# Designing a minibinder against a HicB family antitoxin from Mesorhizobium

## The target and its site

The target is a type II toxin-antitoxin system antitoxin of the HicB family, from Mesorhizobium; antitoxins of this family neutralize a partner toxin, HicA. The sequence used may be one domain of the protein.

Target sequence: MAGYRINVEPDDNGTLLITCPQLPIVVTFAEDEQGVRQHAVDAIETALASMIDDGEDVPRPDGQPGLVIDLPALTWLKLNLYWSLRDADITRAELARRLDWKRESVDRLFRLDHRSRLEQLEAAFSALGRTVEVDIRVAA

The binder is a 94-residue minibinder.

Starting design: MESKRFPLNFAESEGKDLTEYIEELIKDFLGADEVRFAGFAKNPDDPNSELPGGAAPRYAVEKIENGKTVYYIALAFIVFEDNKLVLKIEIFKQ

In silico complex, binder last:
Amino acid sequence: MAGYRINVEPDDNGTLLITCPQLPIVVTFAEDEQGVRQHAVDAIETALASMIDDGEDVPRPDGQPGLVIDLPALTWLKLNLYWSLRDADITRAELARRLDWKRESVDRLFRLDHRSRLEQLEAAFSALGRTVEVDIRVAA
Amino acid sequence: MESKRFPLNFAESEGKDLTEYIEELIKDFLGADEVRFAGFAKNPDDPNSELPGGAAPRYAVEKIENGKTVYYIALAFIVFEDNKLVLKIEIFKQ
């Protein structure tokens, strides 16, 4: 899961209009192709943070063909934690009880603008019955 | 076929996007000289790749071996295996 698909189209004033089909609130612009990624990531992260703060479902990337924008590693991990929490159908309060943490410590894991320690993310994943690993290999 | 499996070390990835983090993993694993994001793999044209849930990020890899540049392509994708989230990076010698 690398990120969300975007559309990039020239607009009337010589900039590039950036939209995200799965996140309709995302509308932003870049001056040229070099700025597309940074502006798209910024807008997507802003939209995702708002949805998480409001307790909304966040759509997983749908896998359709297109221009996919990679998310920062921290954002990607926090999204997967959010989805893991919702898949487990437990509250943040219950996660806090499992971890023996204050509620605010759990809430910070779901703030995309907060720098969370890796140990805390791993502990939270483990409390939800999940681990995150890397498997790298040379095939053939 | 050589491989490594290890927990994701987010502390070393702070401030990096997933692309940069994966580039560093590939570079360290292979001892590669250059690794760069190269778009996304097209599903039907890559017989050694699975694209679960979408296009896989692709990385162009160059390594100097015995005085010659050797080219690889790496694909990175996420799967759910045995109750784990696994970032799989598969590297193919060209």

Every structure and every change in binding described here comes from a computer model's predictions; nothing was measured in the lab.

The site centers on the target's strand from E133 to V138. Two binder strands pair with it through their backbones: strand 1 (S3 to F6, with E2 and L8 beside it) and strand 5 (K84 to F92). Around this core, the binder's F10 rests on the target's L118, I78 on W76, and L85 on N80, F125 and V132. Charge matters too: the binder's R5 faces the target's E133 and D135, and its E90 faces R137. Each design below is compared with the parent, the best design up to that point.

## The start of helix 1 and the paired strands

In simulations of the complex with the target, the E14→D, L18→K variant binds less favorably than the parent. In the parent, E14 has no steady partner and L18 lies lightly against the target's A73. The model settles on no clear pose for the variant, so its new contacts can't be read. Lysine's charge probably suits this apolar spot poorly. The parent stays.

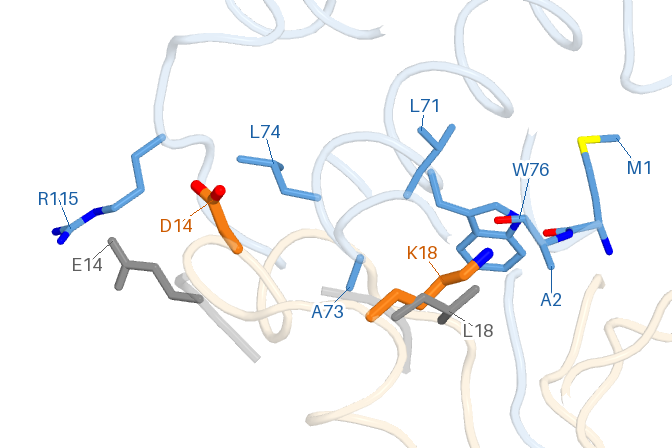
Close-up of L18→K and E14→D, laid onto the earlier design's pose, with target residues including A73, L74 and W76; the old side chain is gray, the new one orange and the target blue. Only one of the repeated predictions is pictured each time, with dashes for its possible hydrogen bonds; the text goes by what most predictions agree on, which may be fewer bonds.

So here's the deal with the E2→Y, R5→F, F10→I, D17→R variant: the model has it binding the target worse. The parent's R5 forms salt bridges with the target's E133 and D135, E2 pairs with V138 through its backbone, F10 covers L118, and D17 brushes A73. Again no pose is reliable. Phenylalanine can't replace R5's charge, which is a likely part of the loss, but four mutations came together. The parent is unchanged.

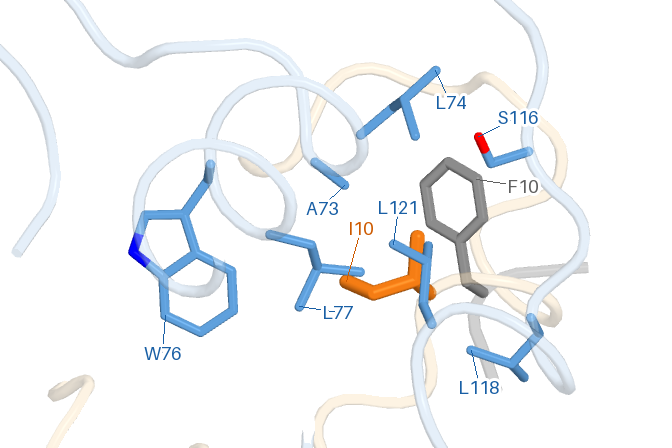
Close-up of F10→I, laid onto the earlier design's pose, with target residues including L77, L118 and L121.

When F6→I, L51→N, I78→Y and I91→L are introduced into the parent, predicted binding to the target is weakened. F6 sits on the target's V134, I78 on W76, and I91 on I136 and V138; L51 has no steady partner. The variant's pose is too uncertain to show which of these contacts survive, so the contacts don't explain the result. The parent stays.

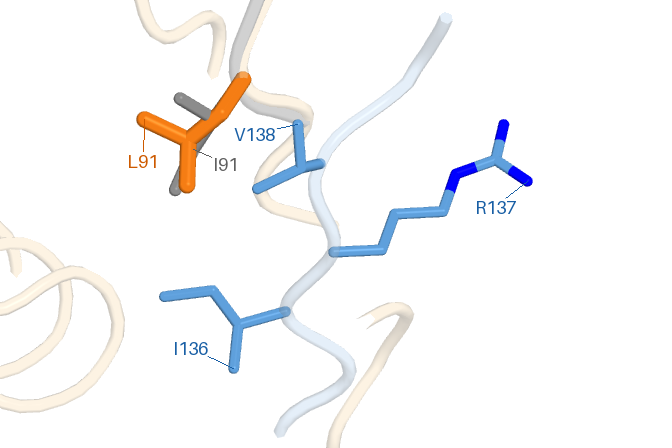
Close-up of I91→L, laid onto the earlier design's pose, with target residues I136, R137 and V138.

## The W76 patch and the strand 1 edge

E2→K, E14→K, P57→Q and I78→A together are predicted to strengthen binding to the target by a large margin. K2 keeps the backbone pairing with the target's V138, K14 now lies against E119, and Q57 only grazes A73. A78 still rests on W76, adds A73, and pairs with A2 through its backbone. The binder also shifts: K16 pairs with L118 and L18 reaches L74, while R5 loses its salt bridge with E133. The new placement is the likeliest source of the gain, since new contacts appear well away from the mutations; no single one can be credited. This design becomes the parent, carrying K2, K14, Q57 and A78.

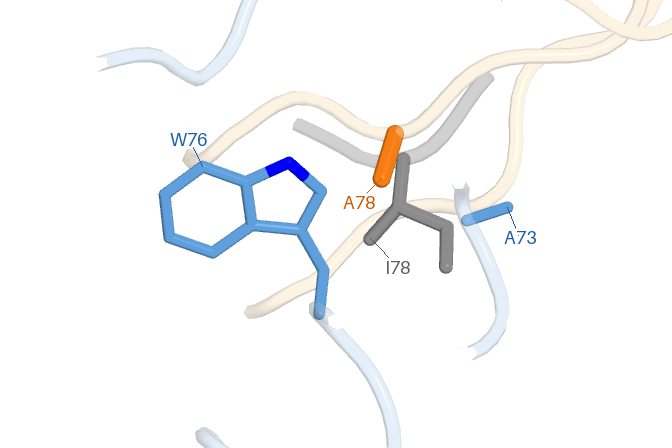
Close-up of I78→A, with the old binder laid onto the new pose and target residues A73 and W76.

S3→D, F6→N, L8→E and Y21→W, compared with the parent, are predicted to reduce affinity for the target sharply. L8 had covered the target's L118, E122 and V132, and F6 had covered V134; E8 and N6 hold nothing steadily. D3 leaves R137, and the backbone pairing of K2 and K4 goes as well. W21 keeps L118 and adds V134. A negative charge at position 8, in an oily pocket beside E122, is a plausible cause. The parent stays.

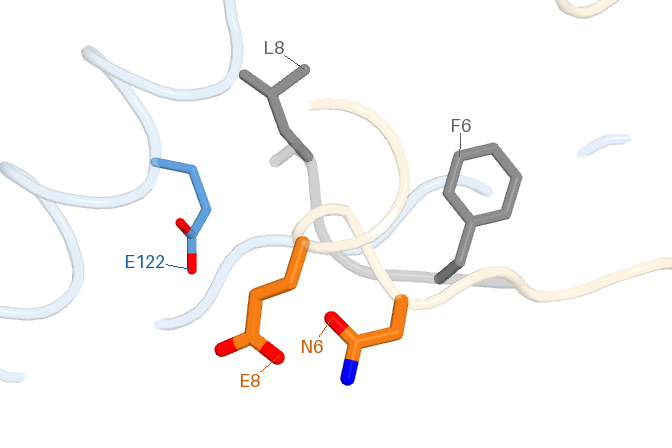
Close-up of L8→E and F6→N, with the old binder laid onto the new pose and target residue E122.

In simulations of the complex with the target, the L8→I, L18→W, F77→M, I91→V variant binds far less favorably than the parent. All four new side chains are still apolar, yet the model finds no dependable pose. In the parent, L18 nestles among the target's A73, L74, L77 and L118, where tryptophan may simply be too large. F77 barely meets A73, so it seems a less likely culprit. The parent is kept.

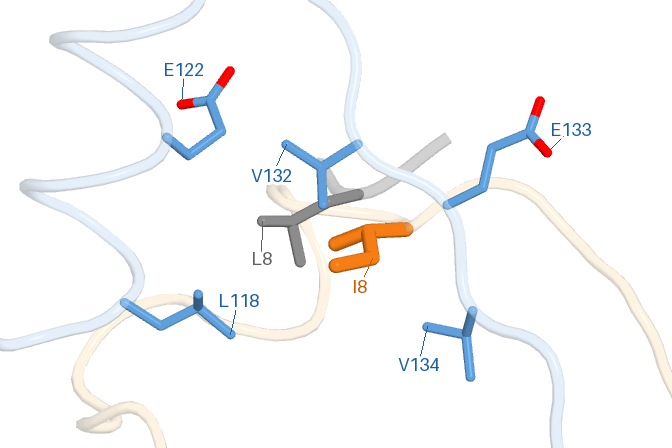
Close-up of L8→I, with target residues L118, E122, V132, E133 and V134.

## The D70 loop and strand 5

So here's the deal with the G54→A, A55→K, A56→L, F77→A variant: it is predicted to bind the target much worse. The parent's A55 makes a backbone H-bond to the target's D70 and sits against L71 and P72. K55 still lies along this loop and adds V41, but the H-bond is gone. The other three positions touch little before or after. The longer lysine probably disturbs a close fit. The parent stays.

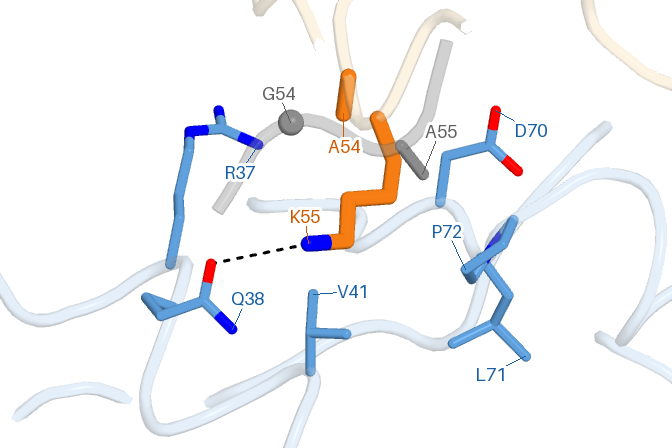
Close-up of A55→K and G54→A, with target residues R37, Q38, V41, D70, L71 and P72.

When K2→Q, F10→Y, F29→L and E90→R are introduced into the parent, predicted binding is strongly weakened. Q2 keeps the backbone pairing with the target's V138, and Y10 stays on E119. L29 keeps I136 but drops R137, and R90 gives up the salt bridge with R137. Two positive charges now face each other there, which likely hurts. The binder's F80 also loses A2 and W83. The parent is unchanged.

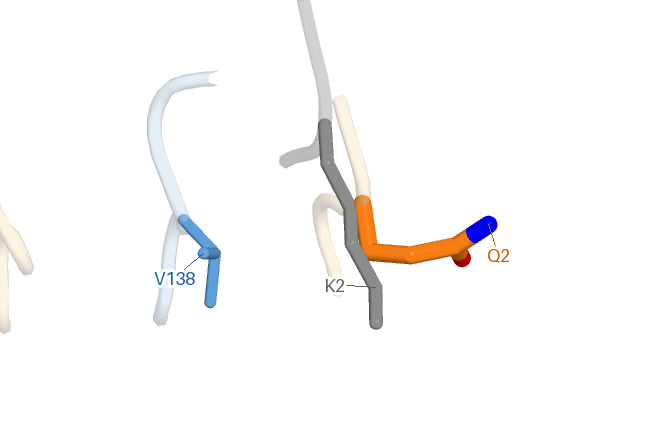
Close-up of K2→Q, with target residue V138.

M1→F, R5→S, L85→V and L87→I are predicted to weaken binding to the target. F1 settles on the target's A140. S5 replaces a salt bridge with D135 by an H-bond, and V85 keeps N80 but loses W76 and L77. I87 trades V134 for V132 while its backbone pairing holds. Valine's smaller side chain probably covers less of the W76 patch, though the loss of charge at position 5 may matter as well. The parent stays.

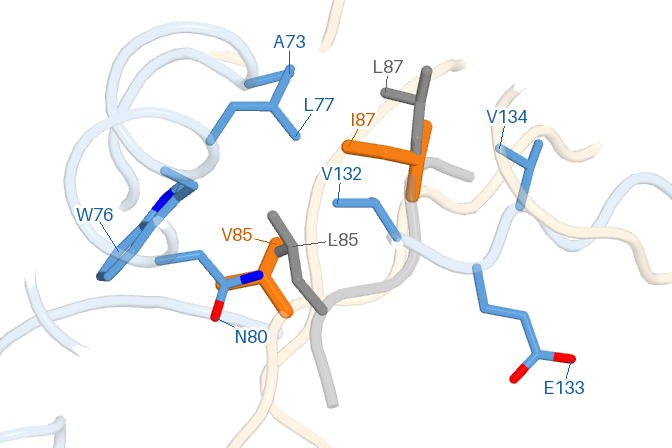
Close-up of L85→V and L87→I, with target residues including W76, L77, N80 and V132.

I26→F, F29→L, P44→D and K88→L, compared with the parent, are predicted to reduce affinity for the target by a wide margin. F26 gains the target's I136, L29 exchanges R137 for V138, and L88 gains R137. D44, however, leaves M1, which P44 had covered; a charged side chain is a poor match for methionine. The binder shifts too, and A55 loses D70 while A78 slips off W76. The parent is kept.

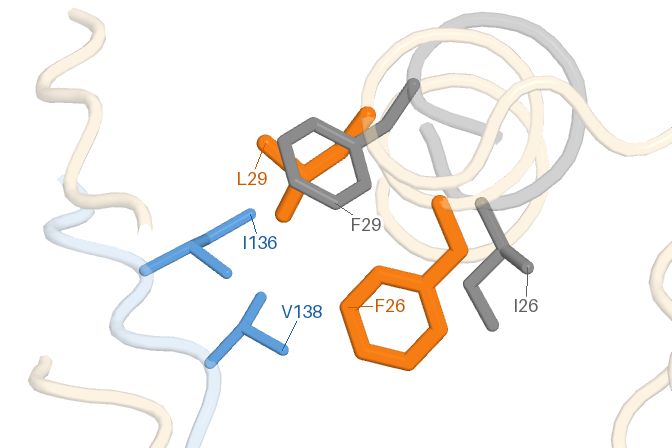
Close-up of F29→L and I26→F, with the old binder laid onto the new pose and target residues I136 and V138.

## The W76 patch and the strand core

In simulations of the complex with the target, the K14→E, A78→F variant binds about as favorably as the parent. E14 hardly meets the target's E119, as expected for two negative charges. F78 keeps A2, A73 and W76 and adds L77. A loss at one position may be offset by a gain at the other, but the pair can't be separated. With no improvement, the parent keeps K14 and A78.

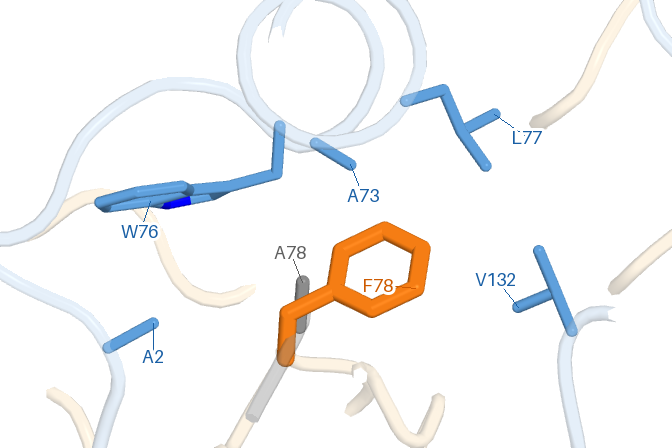
Close-up of A78→F, with target residues A2, A73, W76, L77 and V132.

So here's the deal with the K2→Q, P7→V, G53→P, L87→F variant: it is expected to bind the target worse. F87 keeps its backbone pairing and spreads over the target's A73, W76, L77 and V132, but leaves V134. Q2 holds V138, V7 gains T131, and P53 loses its light touches. Elsewhere K16 no longer pairs with L118 and A78 leaves A73. The bulky phenylalanine may crowd its neighbors. The parent stays.

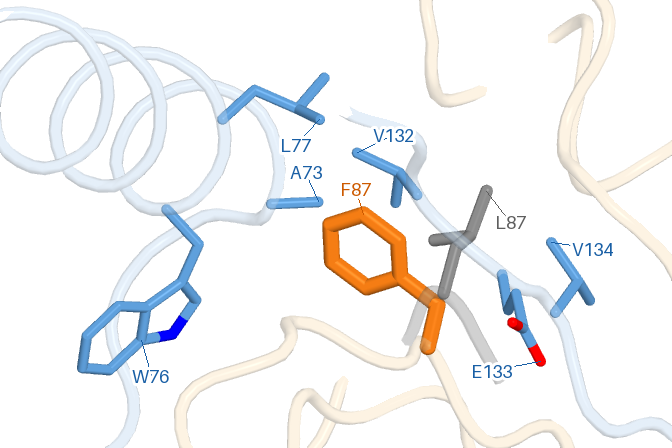
Close-up of L87→F, with target residues including A73, W76, L77 and V132.

When F6→M and I89→D are introduced into the parent, predicted binding is greatly weakened, although both positions keep their listed contacts. M6 stays on the target's V134; D89 stays paired with D135 and R137 and lies against I136. The likely problem is chemical: a negative charge against an oily isoleucine, close to the target's own D135. The parent is unchanged.

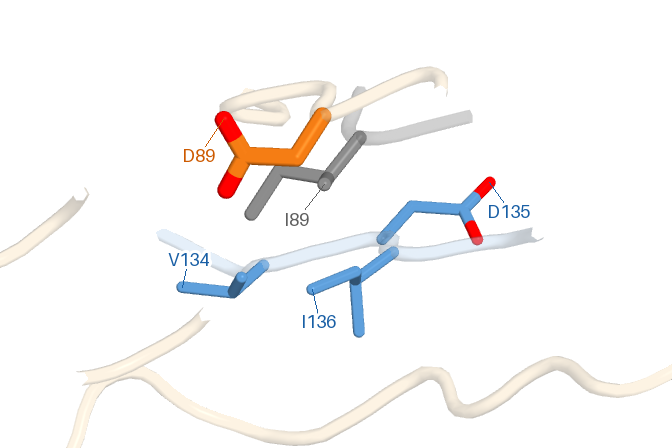
Close-up of I89→D, with target residues V134, D135 and I136.

F6→I, P44→E, I89→L and I91→F are predicted to weaken binding to the target severely. L89 and F91 keep the contacts of the residues they replace. I6 keeps its backbone bond but no longer covers the target's V134, and E44 loses M1. A55's backbone H-bond to D70 also disappears. Isoleucine's smaller side chain at position 6 may contribute, but the set can't be split. The parent stays.

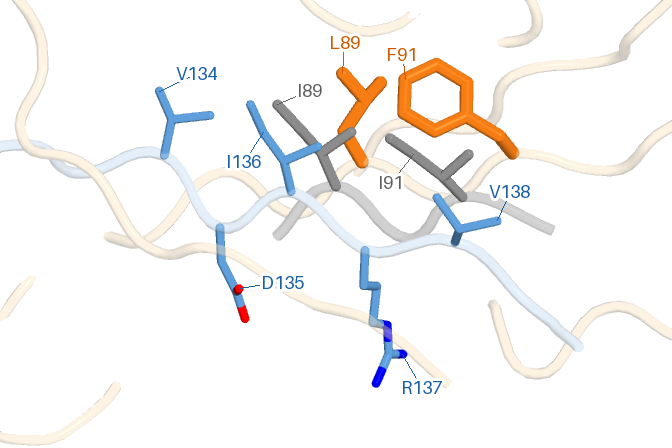
Close-up of I91→F and I89→L, with target residues V134 to V138.

## The L118 to A123 helix and the strand's far end

F10→Y and L18→M, compared with the parent, are predicted to reduce affinity for the target substantially. Y10 loses the target's E119, while M18 keeps all of L18's partners. R5 and K84 even gain salt bridges with E133. Against that, the binder's F80 leaves A2, W76 and W83, so lost apolar cover there may be part of the answer; the contacts at the mutated positions explain little. The parent is kept.

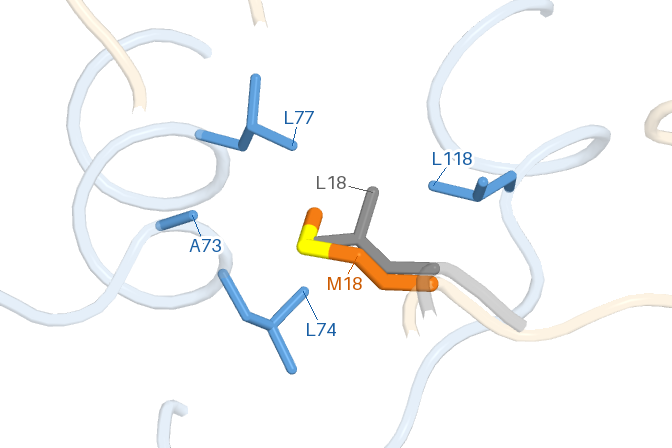
Close-up of L18→M, with target residues A73, L74, L77 and L118.

In simulations of the complex with the target, the L18→M, A55→K, Q57→Y, I89→N variant binds far less favorably than the parent. M18 loses the target's A73, though Y57 gains it. K55 loses the backbone H-bond to D70, along with L71 and P72. N89 keeps its strand pairing and adds a side-chain H-bond to the backbone of D135, but puts a polar group against I136, a likely cost. The parent stays.

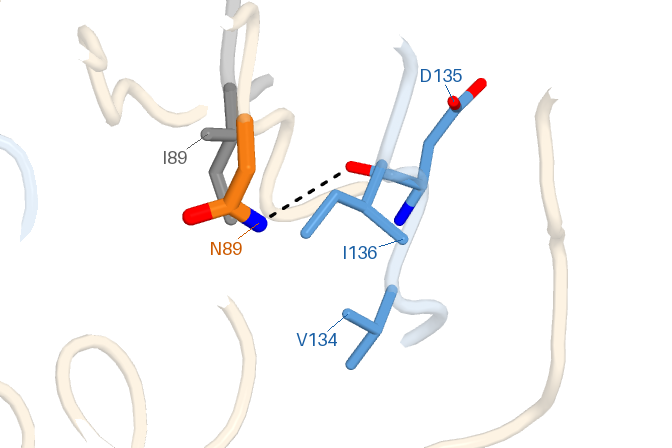
Close-up of I89→N, with target residues V134, D135 and I136.

So here's the deal with the F10→R, E50→D variant: it is predicted to bind the target better, a plain gain. F10 had lain against the target's E119; R10 forms a salt bridge with E122 and rests on A123. Position 50 has no steady partner before or after, so the opposite charges at R10 and E122 are the likelier reason, though the two mutations weren't separated. This design becomes the parent, adding R10 and D50.

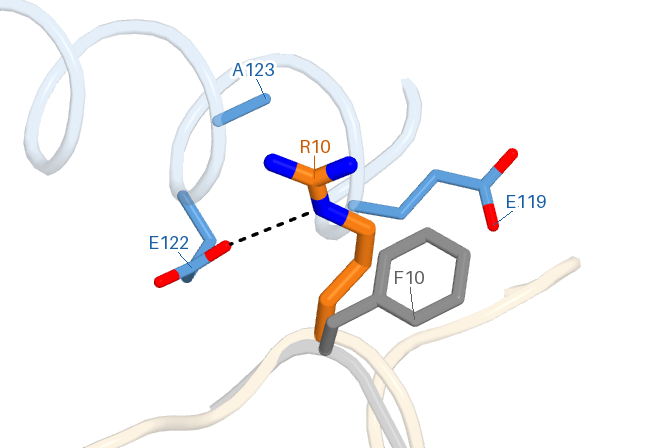
Close-up of F10→R, with target residues E119, E122 and A123.

When K4→R and F29→P are introduced into the parent, predicted binding to the target is weakened. R4 keeps the backbone pairing with the target's I136. P29 loses both I136 and R137, which F29 had covered, and the binder's I91 also leaves I136. Proline lacks the large aromatic ring that filled this spot, a probable reason for the loss. The parent stays, and is the best design overall.

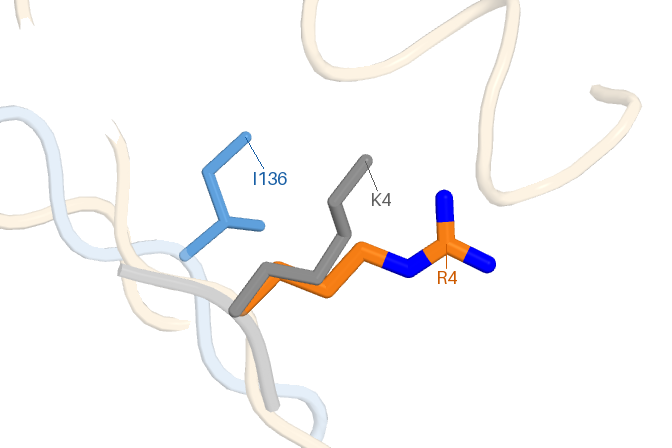
Close-up of K4→R, with target residue I136.

Final design: MKSKRFPLNRAESKGKDLTEYIEELIKDFLGADEVRFAGFAKNPDDPNSDLPGGAAQRYAVEKIENGKTVYYIALAFAVFEDNKLVLKIEIFKQ

It differs from the start at K2, R10, K14, D50, Q57 and A78, and its predicted advantage over the start is large.

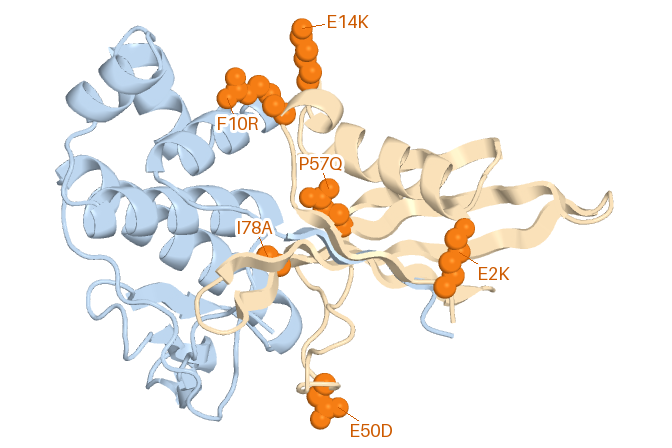
The whole final complex, with the target pale blue, the binder pale orange and the side chains that differ from the start shown as orange spheres.

## What this target wants from a binder

The predictions favor two binder strands pairing with the target's E133 to V138 strand, with apolar side chains between the backbone bonds. Pairing alone isn't enough: several weaker variants keep it. F6, L8, I89 and I91 are best left as they are, since every set that changed one of them lost ground, even with apolar swaps. Polar or charged residues at 6, 8 and 89 look especially risky, though none was tested alone.

L18 suits the pocket formed by A73, L74, L77 and L118; lysine, tryptophan and methionine all appeared in weaker sets. F29 is favored over leucine or proline beside I136 and R137. L85 and F80 help cover the W76 patch. Position 78 looks more flexible, with alanine and phenylalanine coming out similar in the sets tried. Next to the D70 loop, small A55 is favored over lysine.

Charge should complement the target: positive at 5 facing D135, positive at 10 facing E122, and negative at 90 facing R137. Lysine at 14 makes sense beside E119, but its own contribution is unresolved. Avoid like charges at these places, charged replacements for P44 over M1, and changing many contact residues at once, which leaves the cause of any loss hard to find.